Q: The target is UPF0102 protein C8D85_0740, from Gammaproteobacteria: MLRKVISPTKKQSDGAKAERLAEQFLVQQGYQVIDRNVHCRAGELDLIMRSPCRQSIVFIEVRYRASKARGSASETITRQKFQRCLKSAEFWLMKHNLQQSQYQIDVIAIDGELSQSNIHWLQAVQV

The starting design is a 64-residue minibinder: MSIYERKDLYYRRQARKIRDRAARRAKAADPEEPGDVQEYLTDAEYELGLSYFDMSRLYYALAQ

The predicted pose of the binder on its target:
């Protein structure tokens, strides 16, 4: 039969659900998934996508906070975390011989319920 | 070719040599299913590779 229930005993964390929601949102914007949850020496890369127009490689950090209280973590990324993302992204690019590619780091922050209406998408973050 | 373009190419080549050396180590360790390249880099090689990558991108930008 079907389908769907691919892993009935598997529990998804809110973080994993947030990452899937962010991915679905970006696919609807015309982005294409390159890779997910890539383990690097400096840290993990949540999502790697290709933008539709410029064909840039976009490294997306997904942040989720279930409470809508004025949040410190959902949109603001620490300098230390940003530097780990950048180092991981650069290694990924080097590993794949993509030194000349346009790339950027985006943050998708989700506060409250896991729905696309609660997504804040910060493009090309620099810290 | 400008000096900046030559430096870009030089550093790209250096980064590639580091990656390729690690890939050969991975292949030698398991020819049928080579492991992740980053597992076959020393800490020094990992950092040097990233430095070469950064220098390459710097000179690419300077070459306009």
């Amino acid at each position: 039969m079907l389908r769907k229930v691919i892993s009935p005993t598997k529990k998804q964390s809110d973080g994993a659900k947030a990452e899937r929601l962010a991915e679905q949102f970006l696919v609807q914007q015309g982005y294409q998934v390159i890779d997910r949850n890539v383990h690097c020496r400096a840290g993990e890369l949540d999502l790697i996508m290709r933008s539709p127009c410029r064909q840039s490689i976009v490294f997306i950090e997904v942040r989720y906070r279930a409470s809508k209280a004025r949040g410190s973590a959902s949109e603001t990324i620490t300098r230390q975390k940003f530097q780990r993302c950048l180092k991981s992204a650069e290694f990924w690019l080097m590993k794949h011989n993509l030194q000349q590619s346009q790339y950027q780091i985006d943050v998708i922050a989700i506060d409250g319920e896991l729905s696309q209406s609660n997504i804040h998408w910060l493009q090309a973050v620099q810290v | 070719m400008s000096i900046y373009e030559r430096k870009d190419l030089y550093y790209r080549r250096q980064a590639r040599k580091i990656r390729d050396r690690a890939a050969r180590r991975a292949k030698a360790a398991d020819p049928e299913e080579p492991g992740d390249v980053q597992e076959y880099l020393t800490d020094a090689e990992y950092e040097l590779g990233l430095s070469y990558f950064d220098m390459s991108r710097l000179y690419y930008a300077l070459a306009q």

How does it sit on the target?

A: Two helices and the loop between them make the contacts. Helix 2 lays Y46, L50 and F53 across a patch around the target's F91 and M94, while helix 1 runs past the target's K95, Q99 and Q100. The loop hydrogen-bonds to the target's H39 and R41. All structures and outcomes here are computed rather than measured.

Q: Each round mutates the incumbent, the best design so far. Does R12K compromise recognition of the target?

A: Yes, predicted recognition suffers, so the start stays. In helix 1, R12 rests against the target's Q99 and Q100. Lysine keeps the charge but yields no reliable placement, suggesting that charge alone is not enough here.

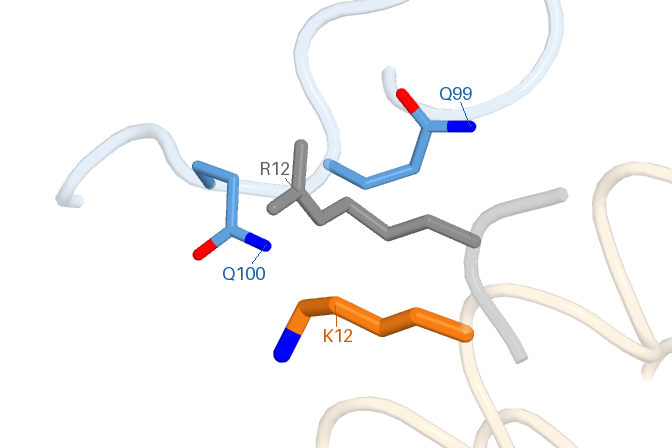
R12K is shown with the old side chain gray, the new one orange, and target residues Q99 and Q100 blue. These views use one predicted model apiece and draw its polar contacts as dashes; the text follows the consensus of the predictions, so the two can differ.

Q: Does R19W damage the interface?

A: Yes, binding is expected to suffer, and the mutation is dropped. R19 in helix 1 leans on the target's K95. Tryptophan may be too bulky, though the modelled complex is too uncertain to tell.

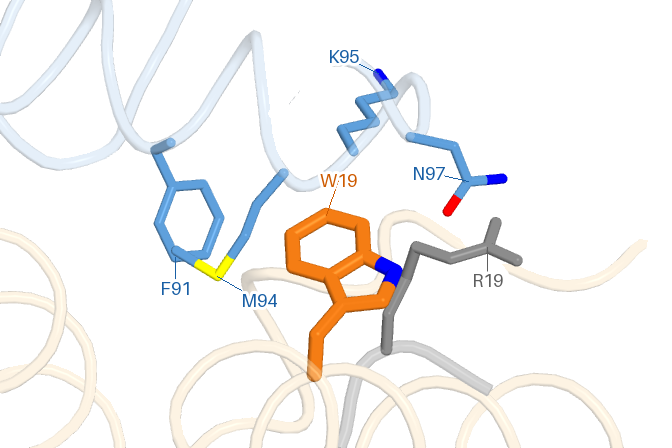
R19W is shown with target residues F91, M94, K95 and N97.

Q: Does R57A weaken or strengthen binding?

A: It greatly weakens predicted binding, so R57 stays. This helix 2 arginine hydrogen-bonds to the backbone of the target's Q99 and S101 and lies against Y103. Alanine's methyl group cannot supply those bonds, and no dependable pose emerges.

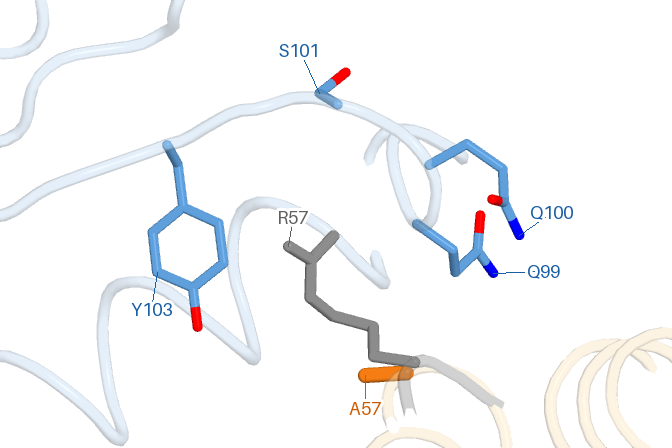
R57A is overlaid on the earlier pose beside target residues Q99, S101 and Y103.

Q: Would D8Y improve, impair or maintain binding?

A: It improves predicted binding and gives a new incumbent. Both side chains hydrogen-bond from helix 1 to the target's Q100, so the contacts do not explain the gain.

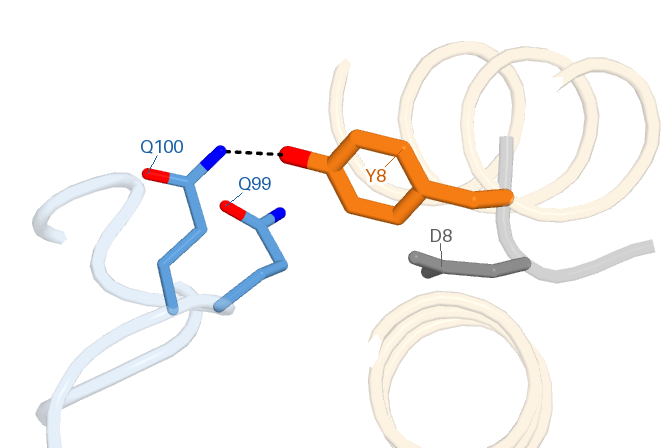
D8Y is shown with target residues Q99 and Q100.

Q: Does L41I compromise recognition?

A: Yes, severely in the prediction, and it is set aside. The binder's loop residue L41 touches the target's F91 and bonds through its backbone to the target's R41. Isoleucine leaves the pose uncertain, perhaps because branching nearer the backbone disturbs that fit.

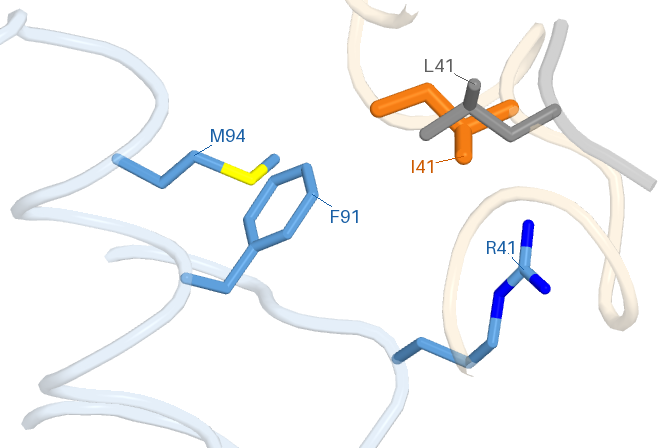
L41I is overlaid on the earlier pose beside target residues R41, F91 and M94.

Q: And does L41V damage the interface?

A: Yes, modelled binding suffers badly, so L41 remains. Valine also branches early and gives no trustworthy placement. The spot beside the target's F91 seems to need leucine's shape as well as its hydrophobicity.

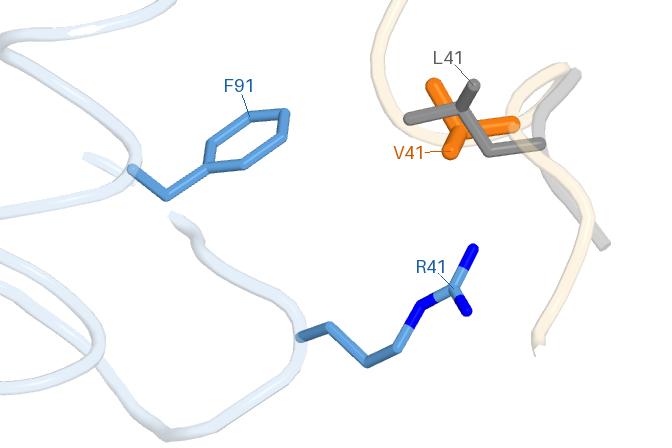
L41V is overlaid on the earlier pose beside target residues R41 and F91.

Q: Do R12S and R57E together weaken or strengthen binding?

A: They sharply weaken predicted binding, and neither is kept. In the incumbent, both arginines meet the target's Q99, and R57 also reaches S101 and Y103. The variant finds no convincing pose. Glutamate cannot donate arginine's hydrogen bonds, but this round cannot apportion the blame.

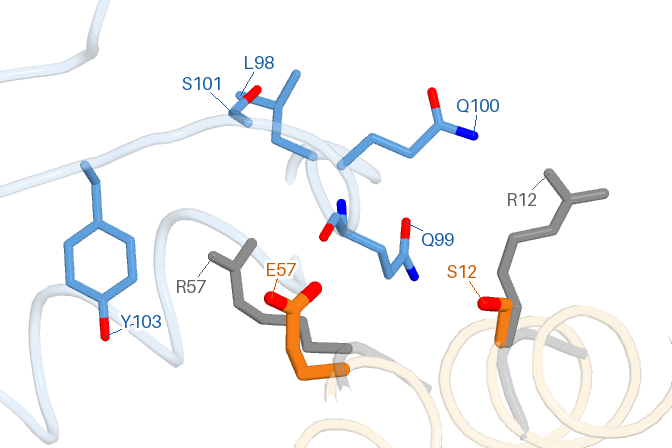
R12S and R57E are overlaid on the earlier pose beside target residues Q99, Q100, S101 and Y103.

Q: What is the estimate for R12L?

A: Predicted binding improves greatly, making this the incumbent. Leucine keeps the contact with the target's Q99, and the changes appear elsewhere. The binder's Y8 now meets Q99 too, and its T42 gains a backbone bond to the target's R41. The binder's R19 shifts from the target's K95 to the M94 backbone, while its A15 leaves M94. A shorter, uncharged side chain may let the binder settle differently.

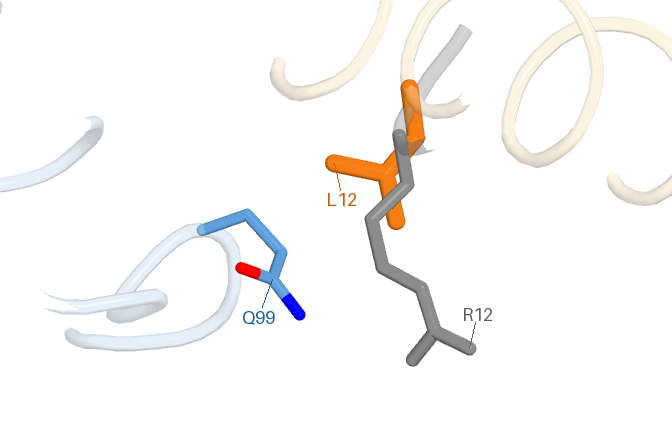
R12L is shown with target residue Q99.

Q: Does E39Y compromise recognition?

A: No, predicted recognition is about the same, and the incumbent stands. The loop's E39 has no lasting partner, and tyrosine only grazes the target's H39.

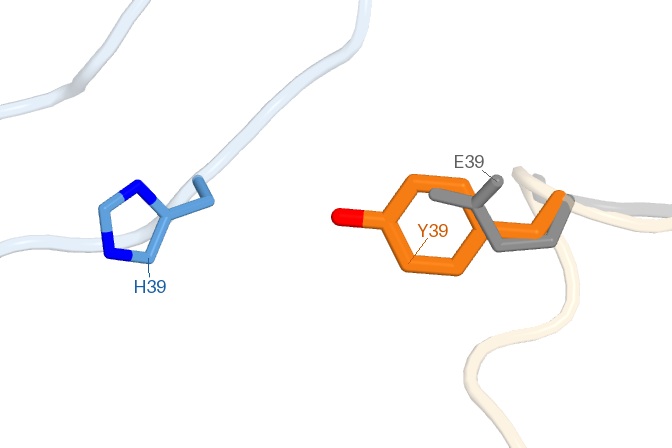
E39Y is shown with target residue H39.

Q: Does R19L damage the interface?

A: No, it is expected to benefit binding and is carried forward. Arginine's hydrogen bonds to the target's N97 and M94 backbone give way to nonpolar contact with F91 and M94, which probably suit leucine better than the larger tryptophan. The binder's R16 now bonds to the target's N97, and the binder's L50 reaches M94.

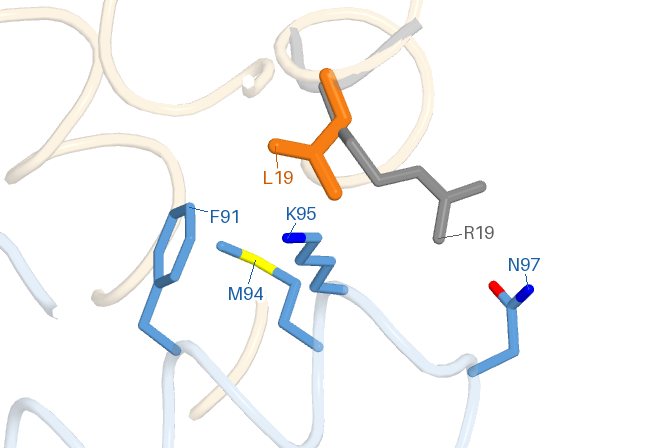
R19L is shown with target residues F91, M94, K95 and N97.

Q: Does D54R weaken or strengthen binding?

A: Neither; predicted binding is steady, so the incumbent keeps D54. This helix 2 aspartate sits near the target's E90, another negative charge. Arginine lies against E90 and forms a salt bridge, yet that attractive chemistry brings no clear gain.

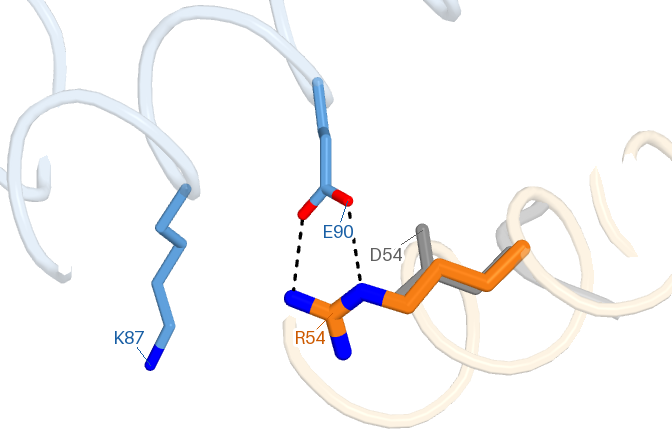
D54R is shown with target residues K87 and E90.

Q: Would R57N improve, impair or maintain binding?

A: It heavily impairs modelled binding and is discarded. Asparagine only brushes the target's Q99, apparently too short to reach the backbone and Y103 as arginine does. The binder's Y8 also loses its contact with Q99, and its Y60 loses a hydrogen bond to the target's Q100.

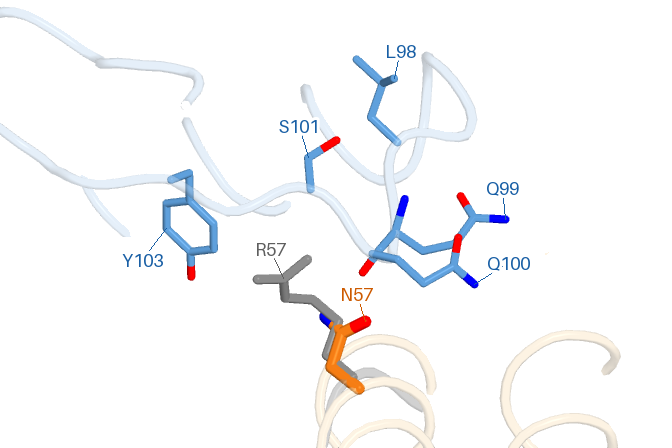
R57N is shown with target residues Q99, Q100, S101 and Y103.

Q: Does R16V compromise recognition?

A: Yes, predicted recognition falls steeply, so R16 stays. It hydrogen-bonds from helix 1 to the target's N97, whereas the valine variant cannot be placed reliably. Losing that polar reach may be the cause, along with valine's poorer fit in helices.

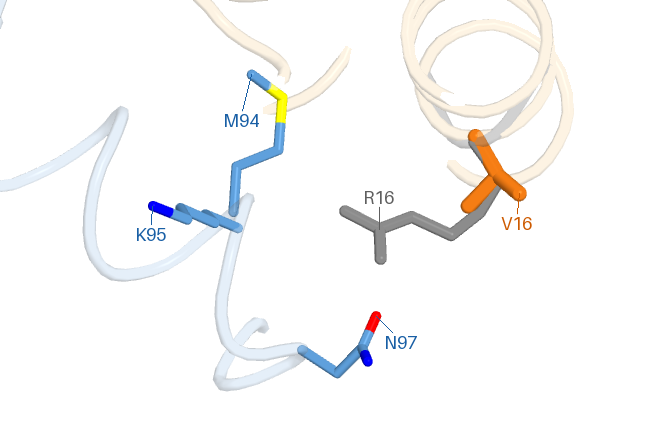
R16V is overlaid on the earlier pose beside target residues M94, K95 and N97.

Q: Do L12K and D54R together damage the interface?

A: No, they are predicted to benefit binding, and both enter the incumbent. K12 keeps contact with the target's Q99, and R54 forms its salt bridge with E90. The binder's A15 and F53 gain contact with the target's M94 and E90 respectively, while its Y8 loosens from Q99 and Q100 and its R16 releases N97.

D54R alone changes little, so lysine appears to help in its company. Since R12K hurts the starting design, lysine's value probably depends on the surrounding sequence.

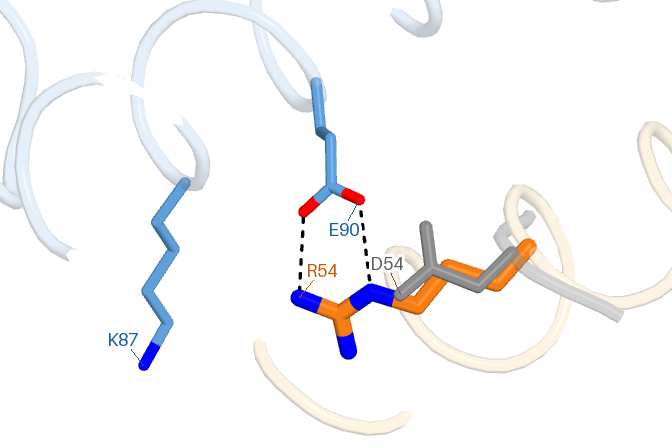
D54R is shown with target residues K87 and E90.

Q: Do D36P and Y46E weaken or strengthen binding?

A: They weaken predicted binding and are dropped. Proline removes the loop's salt bridge to the target's K95. In helix 2, glutamate forms salt bridges with the target's R41 and K87 but gives up tyrosine's contact with F91. The binder's Q38 also loses its hydrogen bonds to the target's R41 and its contact with C40. Either mutation could be responsible.

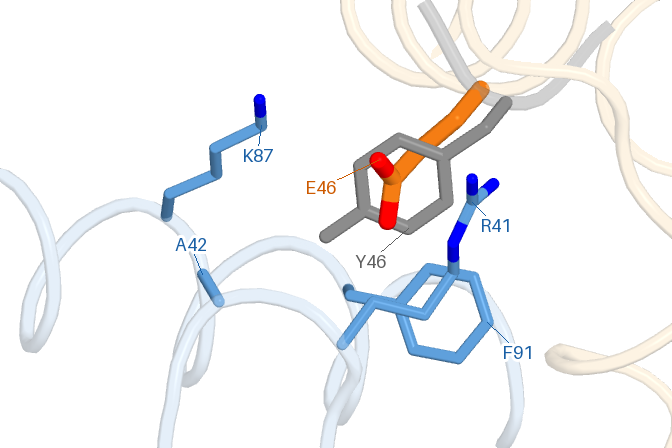
Y46E is shown with target residues R41, A42, K87 and F91.

Q: What is the estimate for Y8F with G49A?

A: They are expected to maintain binding, leaving the incumbent in place. Either ring at position 8 only skims the target's Q99 and Q100. In helix 2, alanine meets the target's M94 more fully than glycine does, and the binder's L50 joins it, without evident benefit.

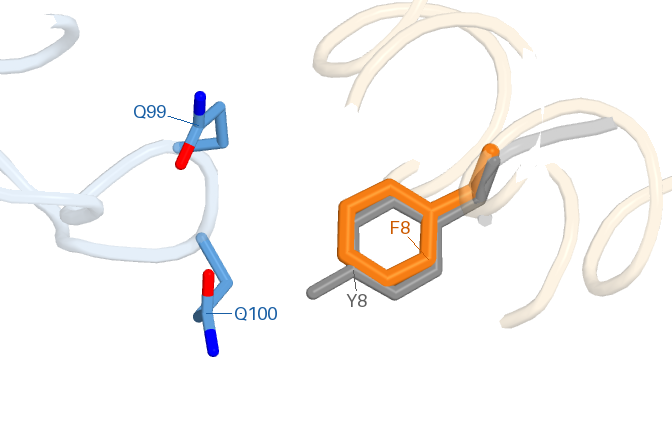
Y8F is shown with target residues Q99 and Q100.

Q: Which design is best overall?

A: The one carrying D8Y, R12K, R19L and D54R, predicted to bind far better than the start: MSIYERKYLYYKRQARKILDRAARRAKAADPEEPGDVQEYLTDAEYELGLSYFRMSRLYYALAQ

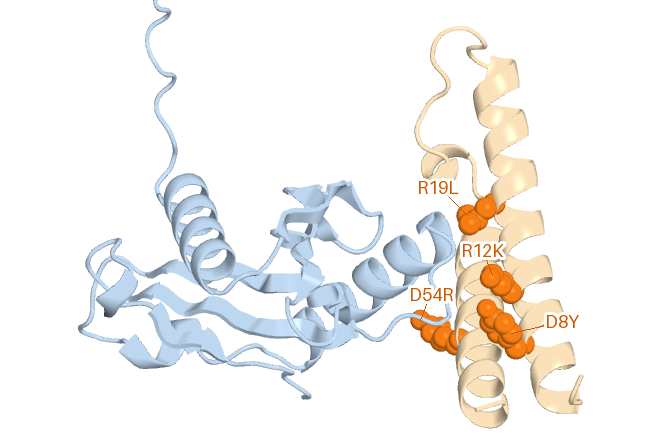
The final complex shows the target in pale blue and the binder in pale orange, with side chains that differ from the start as orange spheres.

Q: What does this target want from a binder?

A: The predictions favor nonpolar cover for the target's F91 and M94, supplied by the binder's A15, L19, L41, Y46, L50 and F53. They also favor long hydrogen-bond donors that reach the target's backbone, especially R57 and R16, alongside Q38 in the loop. Around these, the binder's D36, D43, E47 and R54 pair with the target's K95, R41, K87 and E90 respectively, although an added salt bridge does not ensure a gain. Binder position 12 takes leucine or lysine depending on context.

They disfavor shortening the binder's R57, putting valine at 16, isoleucine or valine at 41, or tryptophan at 19, and combining proline at 36 with glutamate at 46.